# A helical minibinder for a DUF1330 protein

The site on this DUF1330 domain-containing protein, from an Acidimicrobiaceae bacterium, mixes valines with charged side chains and polar backbone. A binder has to cover the nonpolar surface while compensating any polar groups that it cuts off from water.

Target sequence: MFLIIDPRIVDRDAYVATVHQWRPAAHTAEQYGGRLLVCGDRVAVIDGAWKPTNLLIVEFPDADAMNSWVGSSDYAEMVELVSQSAVMSIVAVTSHSGE

Starting binder, 94 residues: SSEFERLRDELFETAIEIARASDDLEALVQLVHRMNRILVEFWKQGYPGGLGYLRYASARLLSAIRRTGDPELVARARALLRESAEEARAALAQ

Predicted structure:
Amino acid sequence: MFLIIDPRIVDRDAYVATVHQWRPAAHTAEQYGGRLLVCGDRVAVIDGAWKPTNLLIVEFPDADAMNSWVGSSDYAEMVELVSQSAVMSIVAVTSHSGE
Amino acid sequence: SSEFERLRDELFETAIEIARASDDLEALVQLVHRMNRILVEFWKQGYPGGLGYLRYASARLLSAIRRTGDPELVARARALLRESAEEARAALAQ
């Protein structure tokens, strides 16, 4: 199961001032069984109208693990931090292993 | 589809205006009120999402409140936000 966050930046100055805290904040997912796969701006758009500049991708073993982090104060703090500069779009993706 | 795109574009443009605004709490509250009105229409049309705009607007305003040392201005800004939220809630109930 994957949690995917597209933080669409609306305030470049706030982003520059705070982005160094994003990876540590996202790493709190590891305490909940998550694995941080992607956190950064090394995003290349191959095609399409979706043009993200940053992505956060966290893998979880199941929905319970993901929901434990999403419901935590650690996650709330990360959302508050990222929301200082960005409008977040958030999706959860069920892997085929959960079929 | 064109209505979804129009409302989504208005939400984003409003977020840009909020980002560019000074820490004038009353001006920021007016922009947040405009964001809320667009979100009400967005949700009345049945479109999913939109919470990211509310989160950004709230975080931006909270940041401005934290930088403002005048409790009178903070109290006024909070009162205006409560009024805006109540108006949005009433509009969605209709």

All structures and outcomes here are predictions from a model, and none has been checked by experiment. Each round mutates the binder that is best so far, called the reference.

## Helix 3 and the target's valines

Round 1 combines Gly52Trp and Tyr53Val in helix 3. Gly52 grazes target Val87 and Met88, and Tyr53 rests on Val87. The pair is strongly disfavored by the calculation. No reliable binding pose emerges, possibly because tryptophan cannot fit where glycine sits.

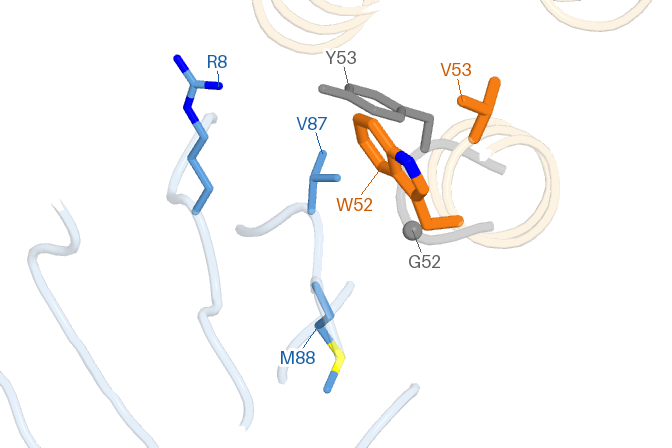
Gly52Trp and Tyr53Val overlaid on the reference pose near target Arg8, Val87 and Met88, with old side chains gray, new ones orange and target residues blue. Dashes in these pictures mark polar contacts in a single prediction; the description keeps to bonds found in a majority of the models.

Round 2 pairs Tyr53Val with Tyr56Phe. Tyr53 touches target Val87, while Tyr56 lies against target Val10 and the stretch from Gln84 to Val87. The modelled interaction gets stronger, and this becomes the reference. Both positions keep their partners. Binder Ile16 loses its hold on target Val10, but binder Arg60 gains a salt bridge to target Asp11 and settles against Gln84, hydrogen bonding to its backbone. Shedding the hydroxyl at 56 may let the helix seat better, though neither mutation is tested alone.

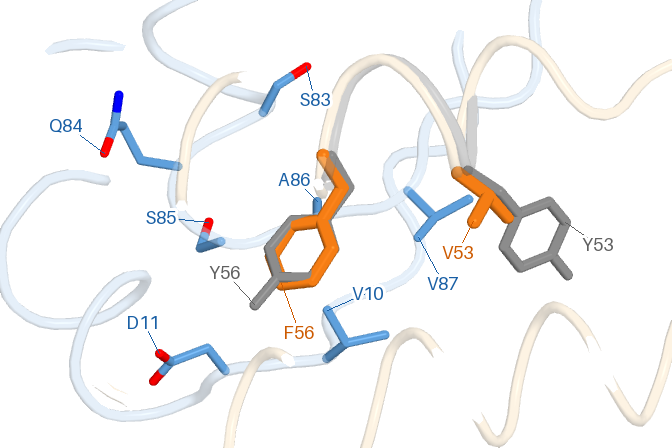
Tyr56Phe and Tyr53Val with target Val10, Asp11 and Ser83 through Val87.

Round 3 tries Phe56Gln, replacing the ring that spans target Val10 and Gln84 through Val87. This is expected to reduce affinity sharply. The binder can no longer be placed with confidence, suggesting that a flexible amide covers the valines poorly.

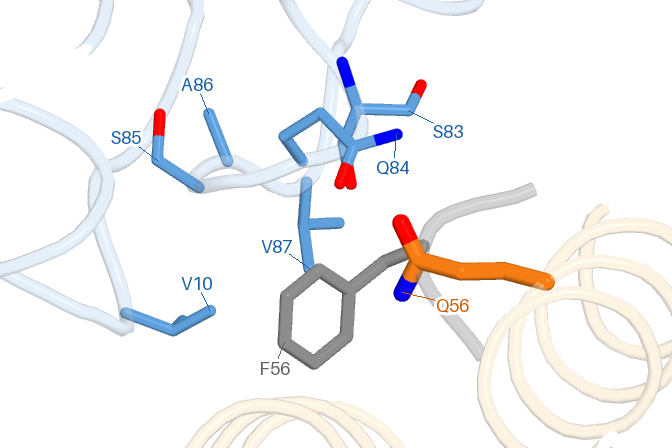
Phe56Gln overlaid on the reference pose, near target Val10 and Ser83 through Val87.

Round 4 changes the same ring with Phe56Leu and adds Phe12Glu in helix 1, where Phe12 contacts target Arg8 and Val10. The variant badly underperforms in silico. It has no dependable pose, probably because too much aromatic surface is removed.

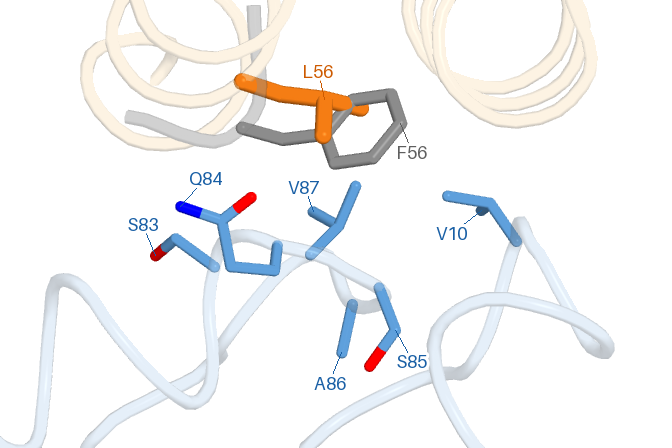
Phe56Leu overlaid on the reference pose, beside target Val10 and Ser83 through Val87.

## The central patch and its flanks

Round 5 introduces Leu62Arg at a helix 3 position with no consistent target contact. It is predicted to be very damaging. No convincing complex forms, and the contacts do not explain why.

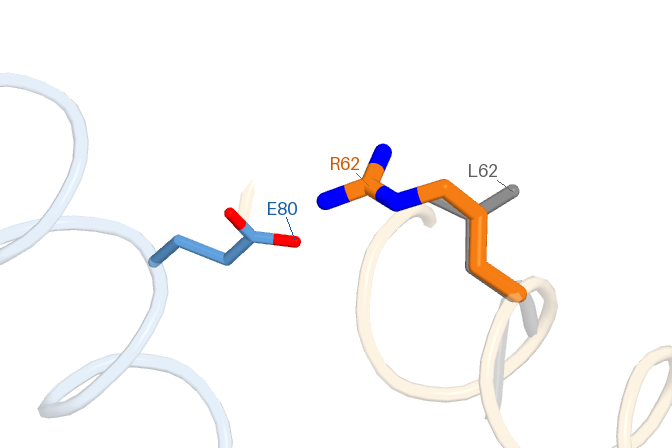
Leu62Arg overlaid on the reference pose, near target Glu80.

Round 6 makes Ile16Lys in helix 1, where the isoleucine now lacks a stable target partner. The modelled interaction gets much weaker. Binder Lys16 and Ala19 meet target Val10, but binder Arg60 loses its links to target Asp11 and Gln84. That indirect loss may be the main cost.

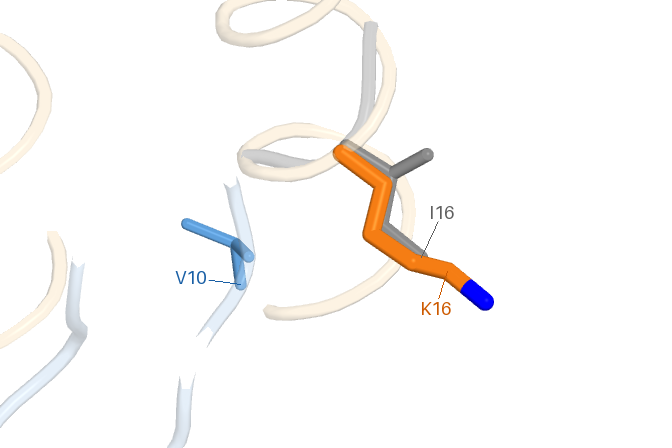
Ile16Lys beside target Val10.

Round 7 tests Phe56Val, again at the ring covering target Val10 and Gln84 through Val87. The calculation heavily disfavors it. No reliable pose remains, which suggests that being nonpolar is insufficient here without the reach and flat face of a ring.

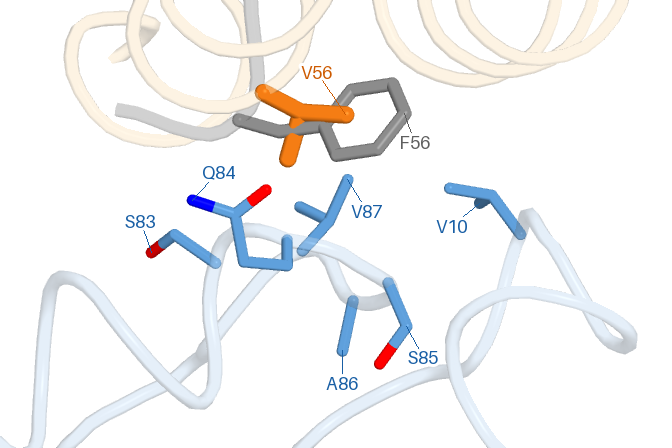
Phe56Val overlaid on the reference pose, facing target Val10 and Ser83 through Val87.

Round 8 brings together Phe12Trp, Ser22Gly and the reversion Val53Tyr. Phe12 touches target Arg8 and Val10, Val53 touches target Val87, and Ser22, in a loop, has no regular partner. The set is expected to enhance affinity, and all three mutations enter the reference. Trp12 keeps the old contacts and also reaches target Val87, Tyr53 stays on that valine, and Gly22 remains unengaged. The larger indole plausibly covers the valines more fully, but its contribution is not isolated.

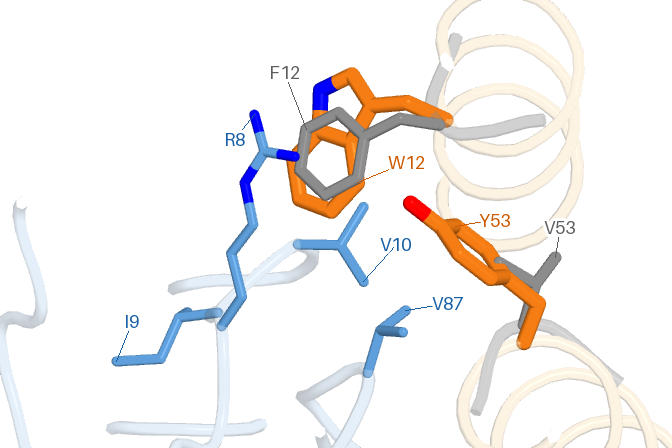
Phe12Trp and Val53Tyr with target Arg8, Ile9, Val10 and Val87.

## Helix 3 along target residues 83 to 88

Round 9 combines Ala15Tyr and Ala59Gln. Ala15, in helix 1, skims target Val10 and Val87. Ala59 sits against target Ser83, and its backbone hydrogen bonds to target Gln84. A large drop in affinity is predicted. The model finds no trustworthy pose, perhaps because one or both larger side chains hold the surfaces apart.

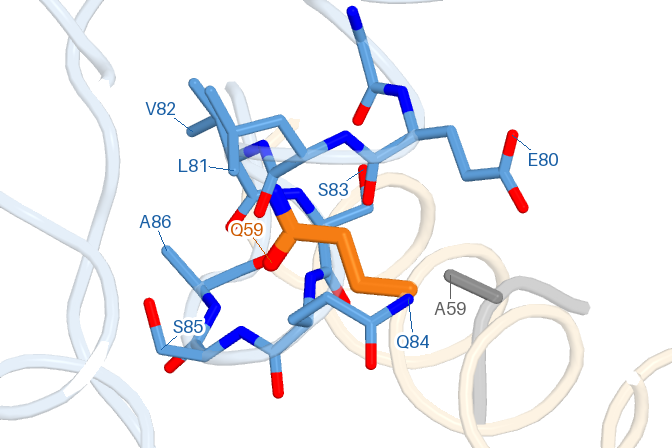
Ala59Gln overlaid on the reference pose, against target Val79 through Ala86.

Round 10 makes Ile16Val, Gly52Pro and Arg60Asn. Ile16 brushes target Val10, Gly52 brushes target Val87 and Met88, and Arg60 links target Asp11 and Gln84. This variant underperforms by a wide margin in silico. Pro52 presses more closely on its neighbors, and Asn60 hydrogen bonds to the target backbone at Ser83 and Gln84, but the salt bridge is gone. Binder Trp12 also leaves target Val87, and binder Ala59 loses its hydrogen bond. The missing charge and a proline in the helix could both contribute.

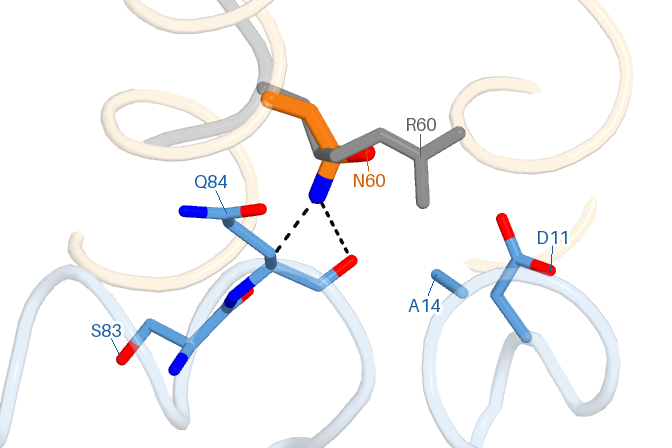
Arg60Asn with target Asp11, Ala14, Ser83 and Gln84.

Round 11 tests Gly52Glu alone, at the glycine lightly touching target Val87 and Met88. The modelled interaction gets weaker. Glu52 rests on target Val87, and binder Ala15, Tyr53 and Ala59 pick up contacts with target Val10, Arg8 and Gln84, respectively. However, the backbone hydrogen bond from Ala59 disappears, so a side chain at 52 may nudge the helix out of position.

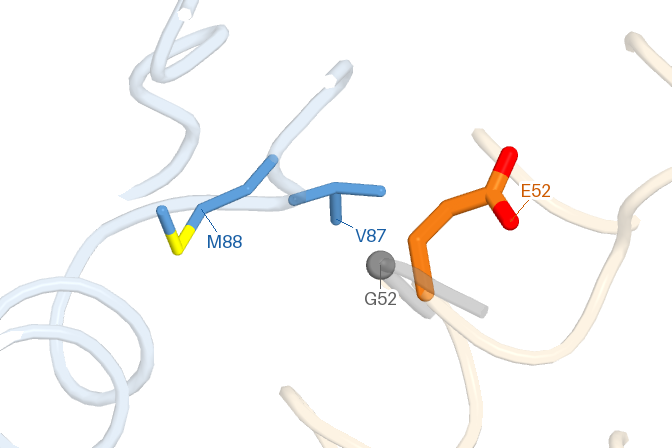
Gly52Glu beside target Val87 and Met88.

## Around target Val10 and Asp11, and the outlying positions

Round 12 combines Arg60Leu with Leu81Tyr and Leu92Phe. Arg60 engages target Asp11 and Gln84, while the two leucines, in binder helix 4, make no sustained target contact. The combination is predicted to be highly damaging. No clear pose results. Leucine cannot supply arginine's polar bonds, though the helix 4 changes might also disturb the fold.

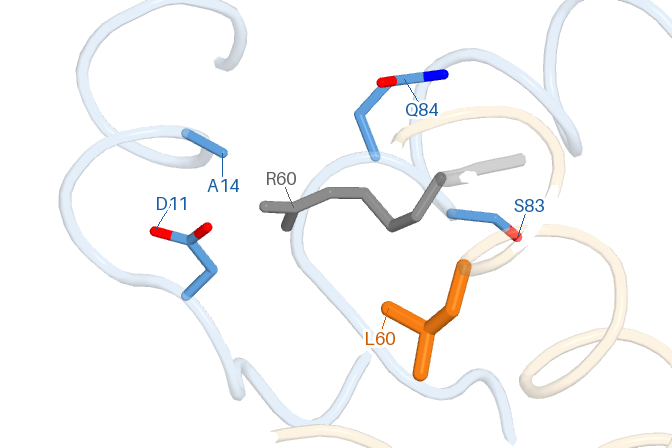
Arg60Leu overlaid on the reference pose, near target Asp11, Ala14, Ser83 and Gln84.

Round 13 makes Tyr47Phe at a loop position with no persistent target contact. It is predicted to be tolerated, without gain, and the reference stays. Phe47 is equally unengaged, so the hydroxyl seems to matter little.

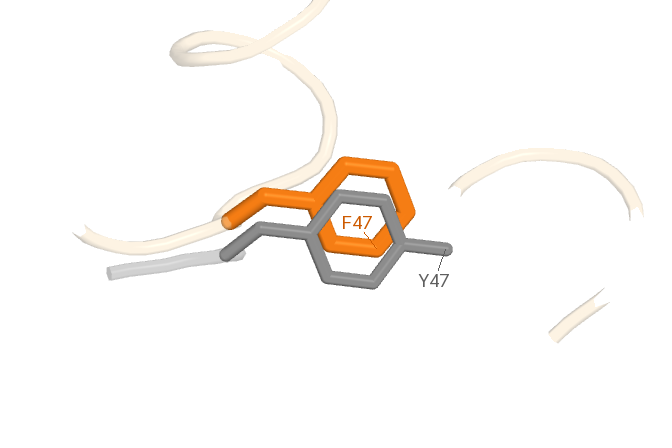
Tyr47Phe, with no target residue close enough to draw.

Round 14 tries Ile16Arg, where the isoleucine just reaches target Val10. Expected affinity is about unchanged, and the mutation is not kept. Arg16 lies against that valine, presumably through its aliphatic stem. Positive charge alone therefore seems not to explain the lysine result, which also arose in an earlier reference.

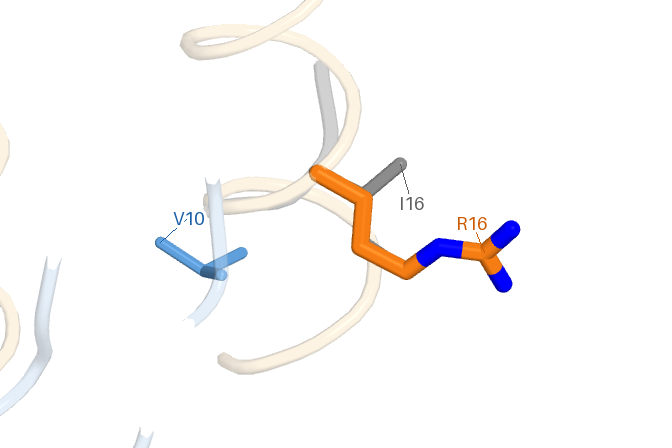
Ile16Arg beside target Val10.

Round 15 makes only Arg60Met, replacing the partner of target Asp11 and Gln84. The calculation strongly disfavors it. Methionine makes only glancing contact with either. Binder Trp12 slips off target Val87, while target Gln84 loses its contact with binder Phe56 and its hydrogen bond with binder Ala59. Arginine's polar bonds appear to steady the surrounding interface in a way that a long nonpolar chain cannot.

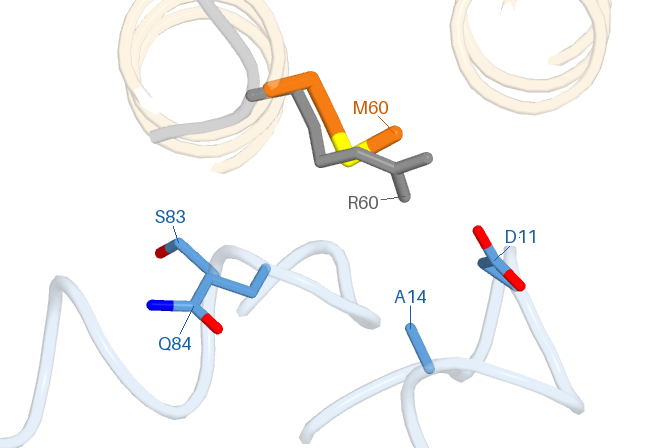
Arg60Met with target Asp11, Ala14, Ser83 and Gln84.

## The target helix from Val79 to Gln84

Round 16 combines Gly52Phe, Arg55Val and Ser63Leu. Gly52 grazes target Val87 and Met88, Arg55 leans on target Val79, and Ser63 hydrogen bonds to target Gln84. Together they are expected to reduce affinity greatly. The binder has no credible placement. Crowding at 52, shorter reach at 55 and the lost hydroxyl at 63 are all possible causes.

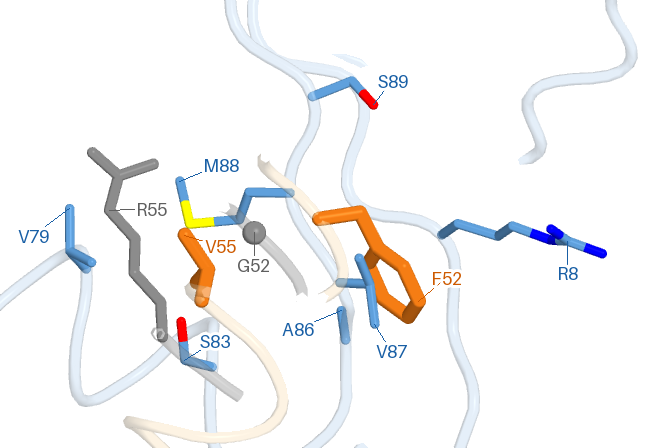
Gly52Phe and Arg55Val overlaid on the reference pose, near target Val79, Ser83, Val87 and Met88.

Round 17 applies Leu62Arg to the current reference, in which Leu62 lightly touches target Glu80. The mutation is predicted to be advantageous and is carried forward. Arg62 forms a salt bridge with Glu80, taking over from binder Arg66, and may be better placed for that pairing. The contrast with round 5 suggests that the benefit depends on the mutations adopted in round 8.

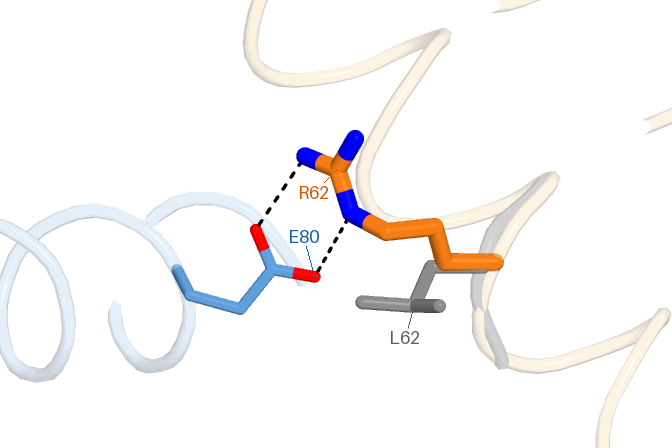
Leu62Arg beside target Glu80.

Round 18 makes Trp12Glu, Ala59Asn and Arg60Gln. Trp12 covers target Arg8, Val10 and Val87, Ala59 meets target Ser83 and Gln84, and Arg60 holds target Asp11 and Gln84. The modelled interaction becomes far weaker. Glu12 forms a salt bridge with target Arg8, which also hydrogen bonds to binder Tyr53, and Asn59 rests on target Ser83 and Gln84. But Gln60 scarcely reaches arginine's former partners, and binder Ser63 loses its hydrogen bond. The new polar contacts probably cannot repay these losses and the removal of the indole.

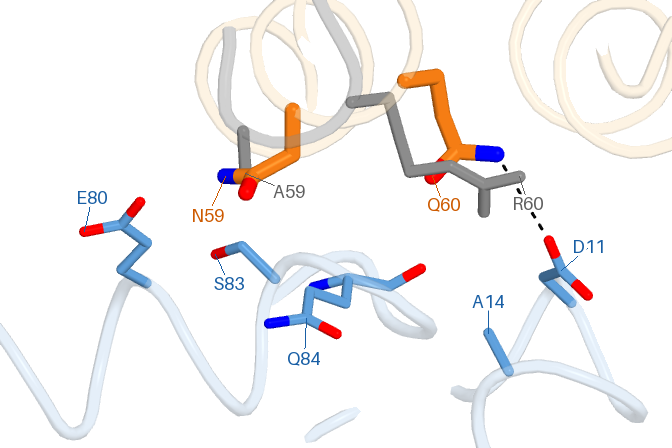
Ala59Asn and Arg60Gln with target Asp11, Glu80, Ser83 and Gln84.

## The whole interface

The best design comes from round 17 and far outperforms the starting binder in silico. It carries Phe12Trp, Ser22Gly, Tyr56Phe and Leu62Arg.

Final sequence: SSEFERLRDELWETAIEIARAGDDLEALVQLVHRMNRILVEFWKQGYPGGLGYLRFASARLRSAIRRTGDPELVARARALLRESAEEARAALAQ

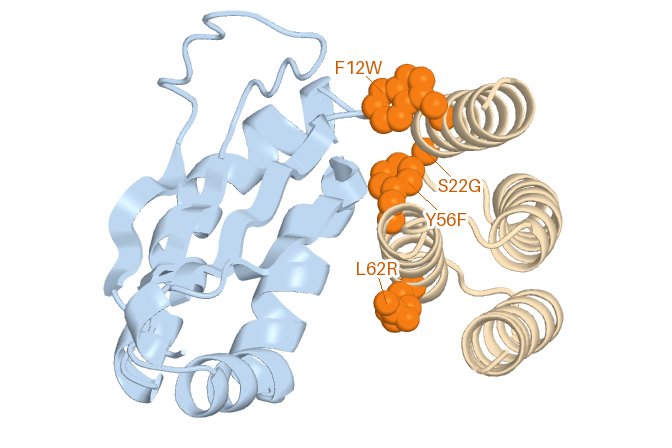
The final complex, with the target pale blue, the binder pale orange and side chains that differ from the start as orange spheres.

The predictions favor aromatic cover for target Val10 and Val87, supplied by binder Phe56 and Trp12, with tyrosine or valine at 53. Around that center they favor arginine at binder position 60 to join target Asp11 to the Gln84 backbone and, in this background, arginine at 62 for target Glu80. Binder Arg55 against target Val79 and binder Ser63 bonded to target Gln84 are retained, though neither is tested separately.

The calculations argue against replacing the ring at 56 with a smaller or polar group, removing the charge at 60, or enlarging Gly52. Less certainly, they also favor keeping binder positions 15 and 59 small.